Target: P27 family phage terminase small subunit, from Bacillales (the sequence may be one domain of it): MAKPSRKAQDELIQKEIDRINSIFINLPENKREVAKELIERIAFMTIQLEILEETIKTKGPTYLFKQGNQKMLIENPAQKSYNTTMNRYTSAYDKLFTLIDKLNEKNSDEDETEDI
Binder, an 80-residue minibinder, starting design: SRAQQRGIVDMLRSIVERVAPRNGIDASPLEDPDNVTREDIRRIIRLLRDRLRAVDDPNDRSILRLGIRFGRYAYRLLAQ

Predicted structure:
């Protein structure tokens, strides 16, 4: 898949924002504003991860770099960006789920005995 | 809601596919969100938890944990 244009990326990000919001529709109004920045960051990172994944598939984690007549294997810069973005992505989602879990704890008398 | 259930299953599938090739996880039970059962979700959660016990890579561990959390949420939503 070719790298999307900046306009196409913005559209994909908005579609992902909408998808995340549709999954977490039961948040009370006062908590939706708190989560809004997290959701926007998560959506952005989702699209970045998809672009980086495609770049890594196409060129691999290392590739041959030429400068003049010299050749060397270098790490695909996308791999480093992917690893950093993945860490931020999972961390942001953990924060979002922590927010949701606090709401669920408030509404439930159940302890931690659920077996799954 | 049906749309919410489909959405969370689709998101779970996306996360599992992001980690599945490197970890040998079969995401095919999640292929059709309309036909995913609670047993399918429980099976995926088990596979993710089993793999998490064996994996040292911090990014793989983080995405595996995220998949488990999405799986638990999907499991609750499919209950009612």
């Amino acid at each position: 898949m070719a790298k999307p244009s900046r306009k196409a990326q913005d559209e994909l990000i908005q579609k992902e924002i909408d998808r995340i919001n549709s999954i977490f529709i039961n948040l009370p109004e006062n908590k939706r504003e708190v989560a809004k920045e997290l959701i926007e960051r998560i959506a952005f990172m989702t699209i970045q991860l998809e672009i980086l994944e495609e770049t890594i598939k196409t060129k691999g984690p290392t590739y041959l770099f030429k400068q003049g007549n010299q050749k060397m294997l270098i790490e695909n810069p996308a791999q480093k960006s992917y690893n950093t973005t993945m860490n931020r992505y999972t961390s942001a989602y953990d924060k979002l789920f922590t927010l949701i879990d606090k709401l669920n704890e408030k509404n439930s008398d159940e302890d931690e005995t659920e077996d799954i | 809601s049906r749309a919410q259930q489909r959405g969370i299953v689709d998101m779970l599938r996306s996360i599992v596919e992001r980690v599945a090739p490197r970890n040998g996880i079969d995401a095919s039970p999640l292929e059709d969100p309309d036909n995913v059962t609670r047993e399918d979700i429980r099976r995926i959660i088990r596979l993710l938890r089993d793999r998490l016990r064996a994996v040292d890579d911090p990014n793989d561990r983080s995405i595996l944990r995220l998949g488990i959390r999405f799986g638990r949420y999907a499991y609750r939503l499919l209950a009612q």

Every structure and every binding outcome described here is the output of a model; none has been measured.

The parent is the starting design. On the binder's third helix, Phe70 rests against the target's Phe24, Tyr93 and Phe97, and Arg76 forms a salt bridge with the target's Glu114. What happens with two edits, tyrosine in place of Phe70 and lysine in place of Arg76?

Prediction: the candidate underperforms the parent in silico, so the parent stays. Tyr70 keeps only Phe97, and Lys76 has just slight contact with Asp111 and Thr113. A likely reason is the lost aromatic contact and charge pairing, though the two edits cannot be separated.

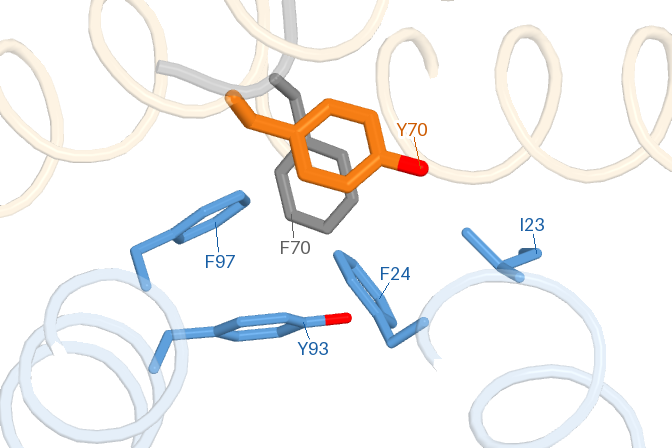
Close-up of tyrosine (orange) in place of Phe70 (gray), with the target's Ile23, Phe24, Tyr93 and Phe97 in blue. The close-ups each come from a single predicted structure, whose polar contacts are dashed; the text counts only contacts that most of the models share.

On the first helix, the side chain of Gln4 hydrogen-bonds to the backbone of the target's Ile23 and touches Ile23 and Ile25. On the third, Leu66 lies against Thr90, Tyr93 and Phe97. Do asparagine in place of Gln4 and methionine in place of Leu66 suit these spots?

Prediction: together they are computed to be unfavorable, and the parent is kept. Asn4 loses the hydrogen bond and has only light contact around Ile23. Met66 gains Tyr89 but gives up Phe97. Asparagine's shorter side chain may reach less well; the share owed to Met66 is unknown.

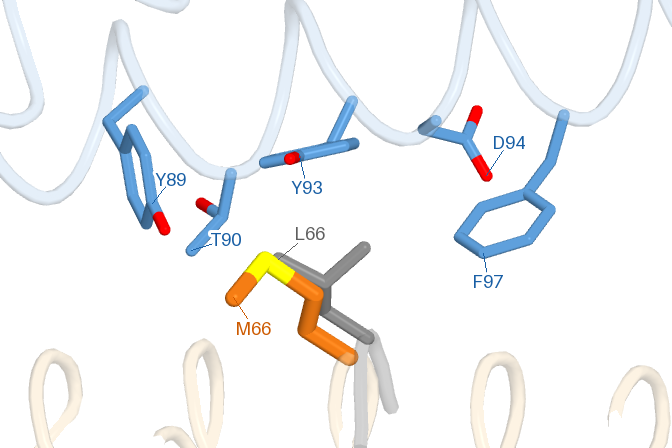
Close-up of methionine in place of Leu66, with the target's Tyr89, Thr90, Tyr93, Asp94 and Phe97.

Arg69, mid-interface on the third helix, forms salt bridges with the target's Asp94 and Asp101, hydrogen-bonds to the backbone of Asp94 and Phe97, and lies against Phe97. Nearby, Tyr75 touches Ile116. How does the complex respond to glycine in place of Arg69 and alanine in place of Tyr75?

Prediction: the pair is expected to hurt badly, and the parent is unchanged. Neither new residue keeps a steady contact with the target. Losing a positive charge that faces two aspartates is a plausible cause, but the loss of Tyr75 may contribute.

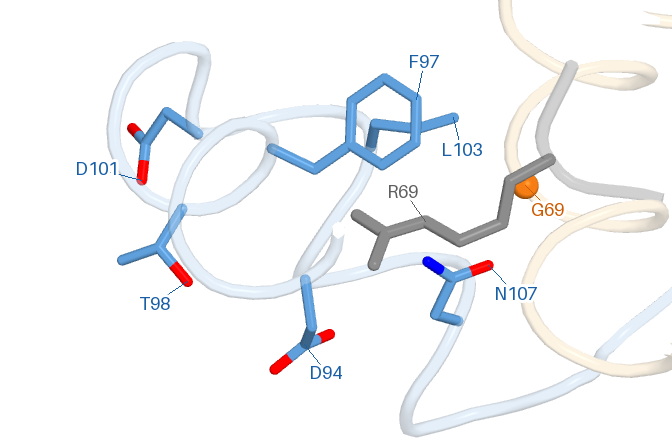
Close-up of glycine in place of Arg69, with the target's Asp94, Phe97, Thr98, Asp101, Leu103 and Asn107.

Met11 on the first helix touches the target's Arg19 and Ile23. Asn59 on the third hydrogen-bonds to the backbone of Asn83 and touches Met86. What if glutamine stands in place of Met11 and valine in place of Asn59?

Prediction: this candidate outperforms the parent in silico and becomes the new parent, carrying both edits. Gln11 hydrogen-bonds to Arg19 and Tyr89 while still touching Ile23; Val59 lies against Asn83 and Met86. Glutamine's polar group probably suits the polar neighbors, and valine the nonpolar Met86, but the gain belongs to the pair.

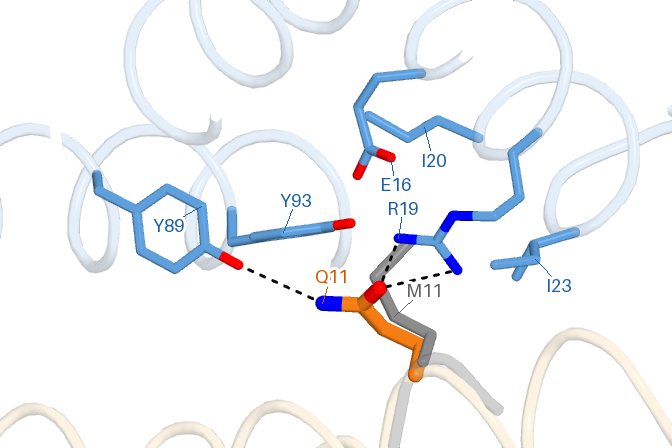
Close-up of glutamine in place of Met11, with the target's Glu16, Arg19, Ile20, Ile23, Tyr89 and Tyr93.

In this parent, Gly7 on the first helix makes only faint contact with the target's Arg19 and Ile23, while Ile63 on the third leans on Met86. Can both places take charge, with lysine in place of Gly7 and glutamate in place of Ile63?

Prediction: the candidate is predicted to destabilize the complex relative to the parent, which stays. Lys7 does gain a hydrogen bond to Ser22, and Glu63 still touches Met86. One possible reason is that a charged side chain is a poor match for nonpolar Met86; the edits were not tested apart.

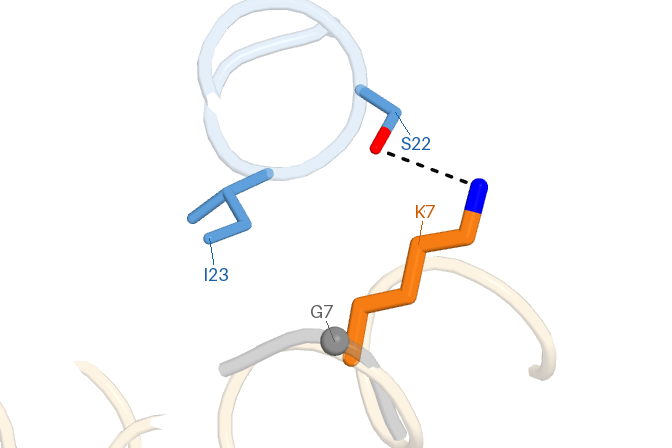
Close-up of lysine in place of Gly7, with the target's Ser22 and Ile23.

Leu66 now spans the target's Tyr89, Thr90, Tyr93 and Phe97. Arg69 holds Asp94 and Asp101 by salt bridges, bonds to the backbone of Asp94 and covers Phe97. Are isoleucine in place of Leu66 and lysine in place of Arg69 close enough substitutes?

Prediction: they are computed to be strongly unfavorable, and the parent remains. Ile66 loses Tyr89 and Phe97. Lys69 keeps its positive charge, Asp94 and Phe97, but loses the salt bridge with Asp101. Arginine can form more hydrogen bonds than lysine, which may matter here, although the change at 66 could share the blame.

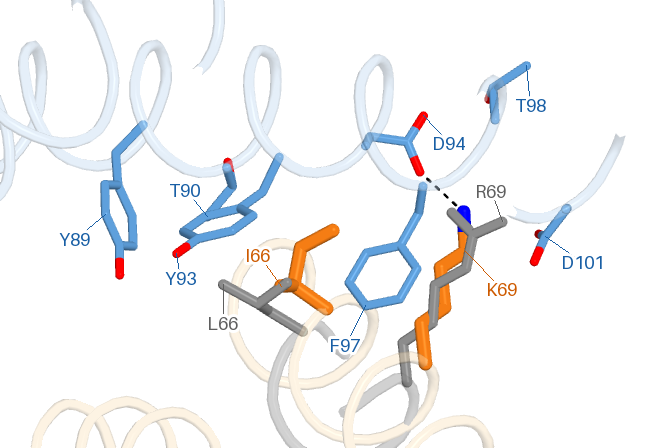
Close-up of isoleucine in place of Leu66 and lysine in place of Arg69, with the target's Tyr89, Thr90, Tyr93, Asp94, Phe97, Thr98 and Asp101.

Tyr73 on the third helix sits against the target's Phe24 and Phe97. What does phenylalanine in place of Tyr73, a single edit that removes one hydroxyl, do?

Prediction: it is expected to hurt, and the parent is retained. The contacts do not explain this: Phe73 keeps both phenylalanines and adds Ile23 and Ile100. The binder's Phe70, however, loses touch with Phe24.

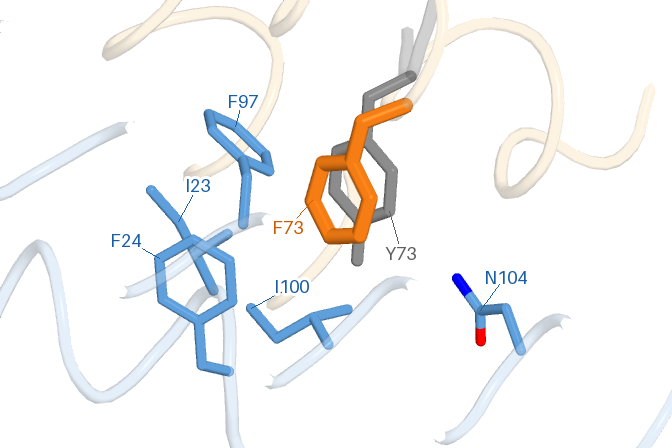
Close-up of phenylalanine in place of Tyr73, with the target's Ile23, Phe24, Phe97, Ile100 and Asn104.

Ser62 on the third helix touches the target's Thr90, and Arg69 still pairs with Asp94 and Asp101 beside Phe97. How do threonine in place of Ser62 and histidine in place of Arg69 fare?

Prediction: the candidate falls far below the parent in silico, and the parent stands. Thr62 keeps Thr90, whereas His69 keeps only Phe97 and loses both aspartates. Histidine usually carries less positive charge than arginine, a likely reason, though the edits came together.

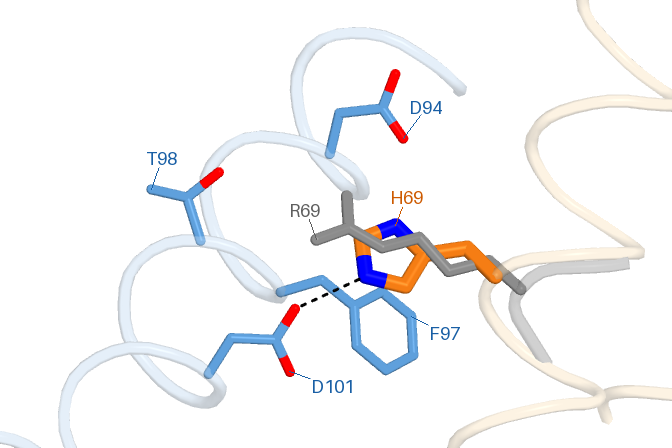
Close-up of histidine in place of Arg69, with the target's Asp94, Phe97, Thr98 and Asp101.

Arg18 on the first helix forms a salt bridge with the target's Glu53; Tyr73 touches Phe24 and Phe97. What follows from tyrosine in place of Arg18 and phenylalanine in place of Tyr73?

Prediction: together they are predicted to destabilize the complex strongly, leaving the parent as it was. Tyr18 hydrogen-bonds to Tyr82 and touches Met86, yet Glu53 loses its partner. That lost charge pairing may explain part of the drop; the edit at 73 is already unfavorable alone.

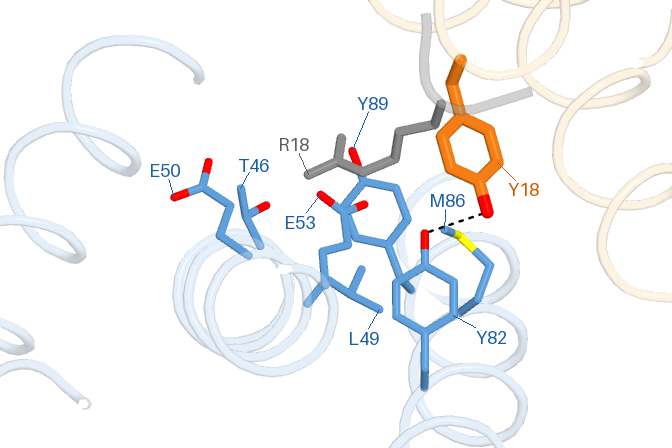
Close-up of tyrosine in place of Arg18, with the target's Thr46, Leu49, Glu50, Glu53, Tyr82, Met86 and Tyr89.

Gln11 hydrogen-bonds to the target's Arg19 and Tyr89 and touches Ile23, and Ser62 meets Thr90. Would arginine in place of Gln11 and glutamate in place of Ser62 serve better or worse?

Prediction: worse; the pair is computed to be unfavorable, and the parent holds. Arg11 gains a salt bridge with Glu16 but sits close to Arg19, while Glu62 hydrogen-bonds to Asn87. Repulsion between the two arginines is a plausible cost, but the effect of Glu62 is not isolated.

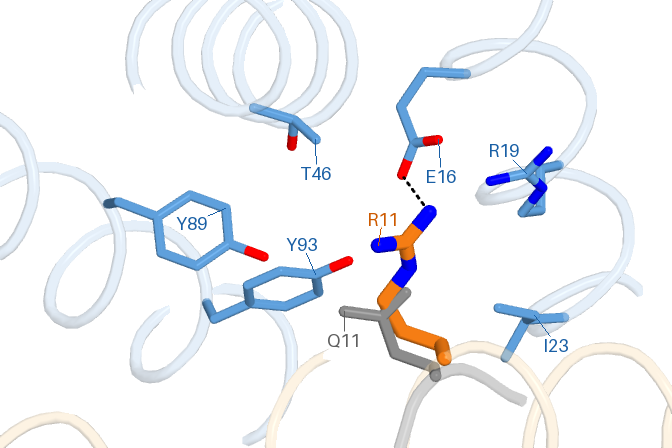
Close-up of arginine in place of Gln11, with the target's Glu16, Arg19, Ile23, Thr46, Tyr89 and Tyr93.

Gly7 has only faint contact with the target's Arg19 and Ile23. Does one extra methyl group matter, with alanine in place of Gly7?

Prediction: the edit is computed to be neutral, so the parent does not change. The backbone of Ala7 hydrogen-bonds to Arg19, and its side chain touches Ile23. So small a side chain probably adds little surface.

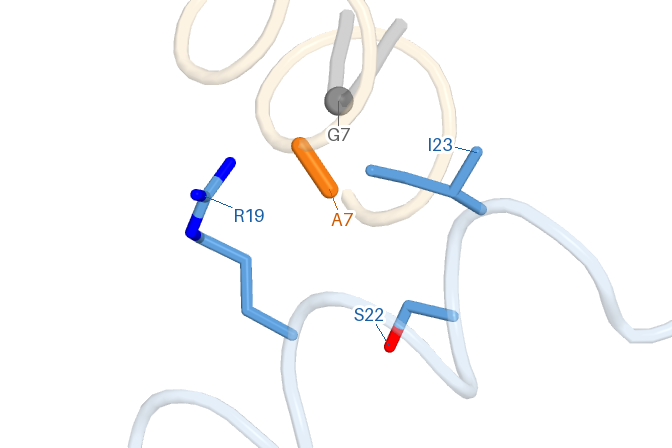
Close-up of alanine in place of Gly7, with the target's Arg19, Ser22 and Ile23.

Gln11 bonds to the target's Arg19 and Tyr89, and Val59 lies on Asn83 and Met86. What is the effect of alanine in place of Gln11 and asparagine in place of Val59?

Prediction: the candidate underperforms, and the parent is kept. Ala11 loses both hydrogen bonds, and Asn59 only grazes Asn83 and Asn87. Alanine cannot replace glutamine's polar contacts, which may account for some of the loss; how much comes from 59 is open.

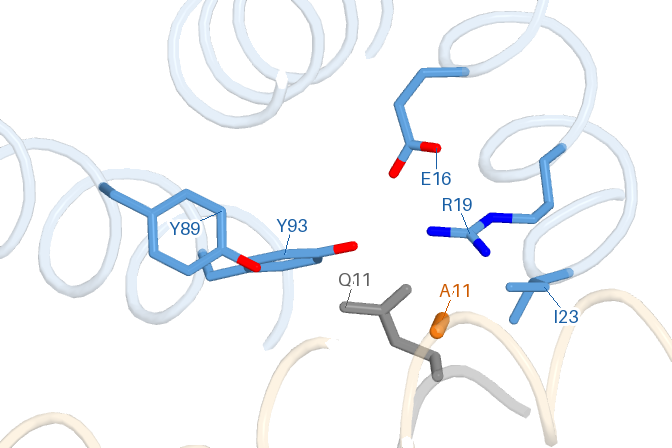
Close-up of alanine in place of Gln11, with the target's Glu16, Arg19, Ile23, Tyr89 and Tyr93.

Phe70 rests on the target's Phe24, Tyr93 and Phe97, while Arg76 now has only light contact with Asn104 and Thr113. What do asparagine in place of Phe70 and valine in place of Arg76 bring?

Prediction: they are expected to hurt, and the parent stays. Asn70 retains Phe97 alone, and Val76 makes slight contact with Thr113. A polar side chain probably suits this aromatic patch poorly, though the edit at 76 clouds the reading.

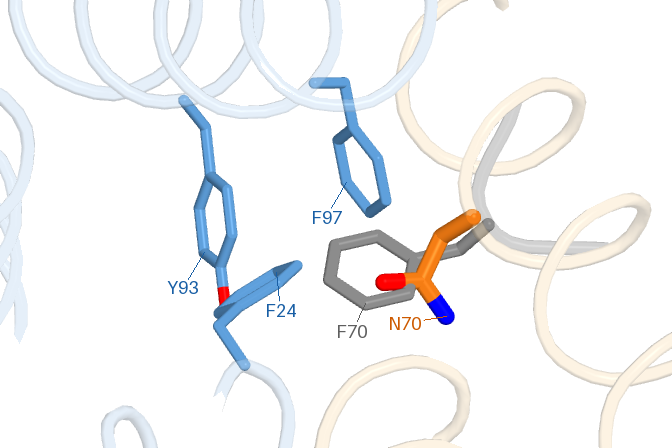
Close-up of asparagine in place of Phe70, with the target's Phe24, Tyr93 and Phe97.

Can a smaller nonpolar residue do the work of Phe70 at the same aromatic patch, with valine in its place as the only edit?

Prediction: the candidate is computed to be level with the parent, which is retained. Val70 also touches only Phe97, but it remains nonpolar, which may be why the edit is tolerated.

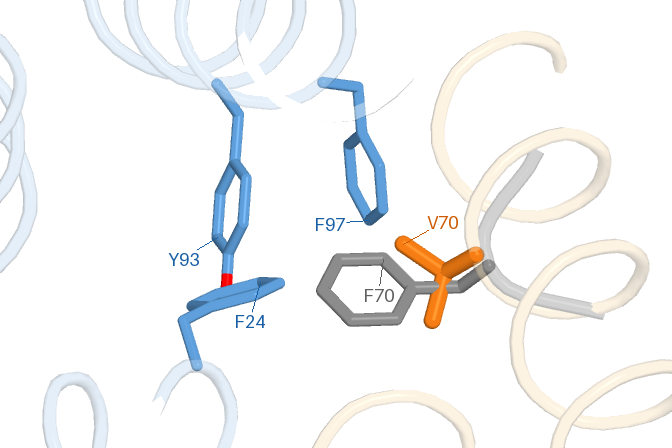
Close-up of valine in place of Phe70, with the target's Phe24, Tyr93 and Phe97.

Gln4 hydrogen-bonds to the backbone of the target's Ile23 and touches Ile23 and Ile25. Is its length needed, or will serine in place of Gln4 do?

Prediction: the change is expected neither to help nor to hurt noticeably, and the parent stands. Ser4 keeps the hydrogen bond to the backbone of Ile23 but loses the wider contact. Keeping that bond may be enough.

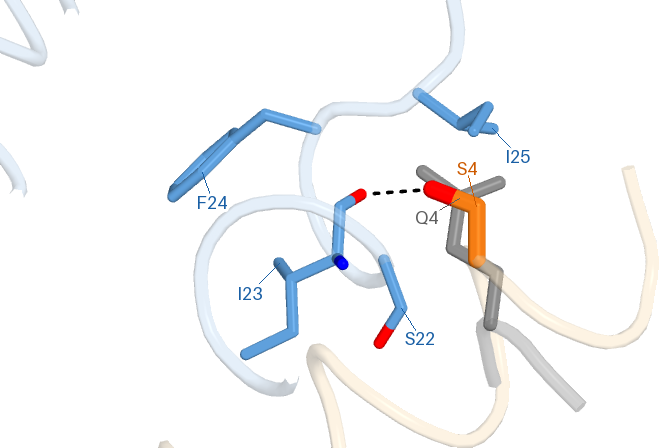
Close-up of serine in place of Gln4, with the target's Ser22, Ile23, Phe24 and Ile25.

Gln80 ends the binder chain, in a loop with no steady contact with the target. What does lysine in place of Gln80 change?

Prediction: almost nothing in silico, and the parent is unchanged. Lys80 makes no steady contact either, which fits the neutral result.

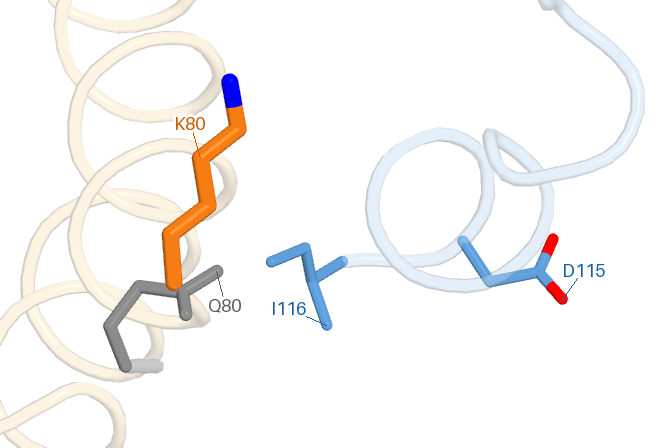
Close-up of lysine in place of Gln80, with the target's Asp115 and Ile116.

Gly7 again, faintly touching the target's Arg19 and Ile23: what does a large nonpolar side chain do there, with leucine in place of Gly7?

Prediction: this edit is predicted to stabilize the complex and is carried forward in a new parent, alongside Gln11 and Val59. Leu7 lies against Arg19 and Ser22. The likely reason is that it covers surface glycine leaves open, without adding charge beside Arg19.

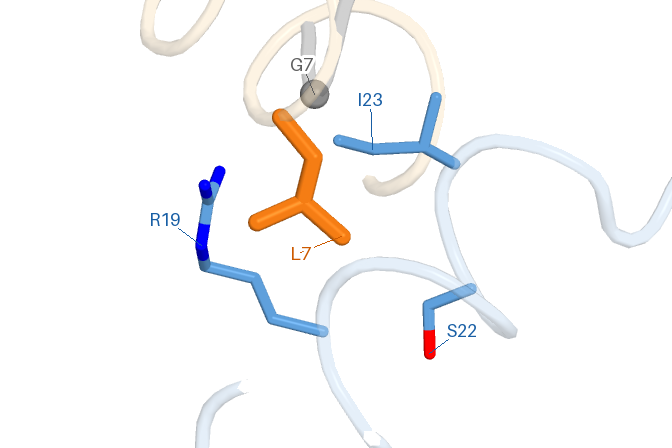
Close-up of leucine in place of Gly7, with the target's Arg19, Ser22 and Ile23.

In this parent, Arg72 on the third helix hydrogen-bonds to the backbone of the target's Ile116 and touches its side chain. Tyr73 hydrogen-bonds to the backbone of Ile23 and touches Phe24 and Phe97. Are lysine in place of Arg72 and phenylalanine in place of Tyr73 tolerated?

Prediction: the candidate is computed to be about equal to the parent, which remains. Lys72 keeps contact with Ile116 and Phe73 with Ile23, Phe24 and Phe97, but both hydrogen bonds go. The retained nonpolar contact may compensate.

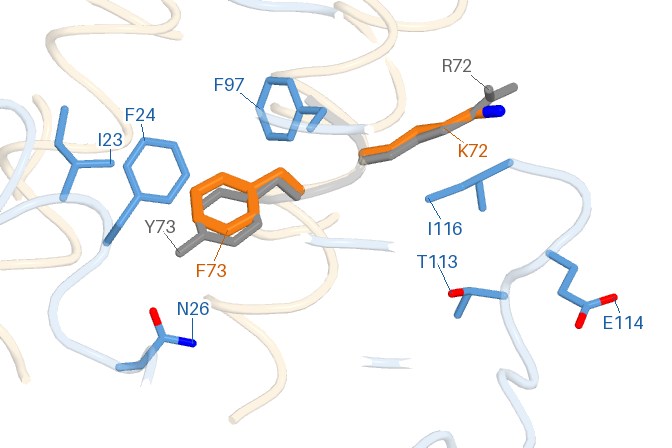
Close-up of lysine in place of Arg72 and phenylalanine in place of Tyr73, with the target's Ile23, Phe24, Asn26, Phe97, Thr113, Glu114 and Ile116.

The overall best is therefore the parent carrying leucine at 7, glutamine at 11 and valine at 59: SRAQQRLIVDQLRSIVERVAPRNGIDASPLEDPDNVTREDIRRIIRLLRDRLRAVDDPVDRSILRLGIRFGRYAYRLLAQ

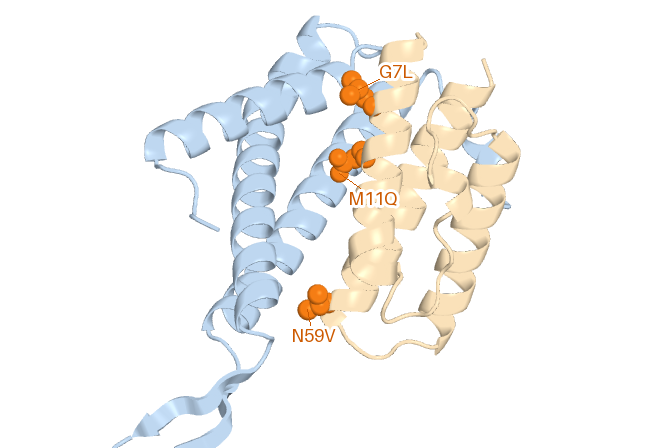
The whole final complex, target pale blue and binder pale orange, with the side chains that differ from the start as orange spheres.

What does this target want from a binder? The predictions favor arginine at 69, facing the target's Asp94 and Asp101 beside Phe97: every candidate lacking it falls far behind, though always with a second edit. Near it, they favor nonpolar side chains at 66 and 70. Leucine is the best seen at 66, while valine matches phenylalanine at 70. Tyrosine at 73 is the safer choice, since phenylalanine hurts alone but is neutral beside Lys72 in the later parent.

On the first helix, the predictions favor a large nonpolar residue at 7, a side chain at 4 that bonds to the backbone of Ile23, and glutamine at 11, near Arg19 and Tyr89. Valine at 59 looks good beside Met86, but it was only tested together with changes at 11. Arginine at 18 pairs with Glu53 and seems worth keeping.

What to avoid is removing positive charge opposite the aspartates, placing it beside Arg19, or putting polar groups against the aromatic patch. The last two warnings rest on paired edits and stay tentative.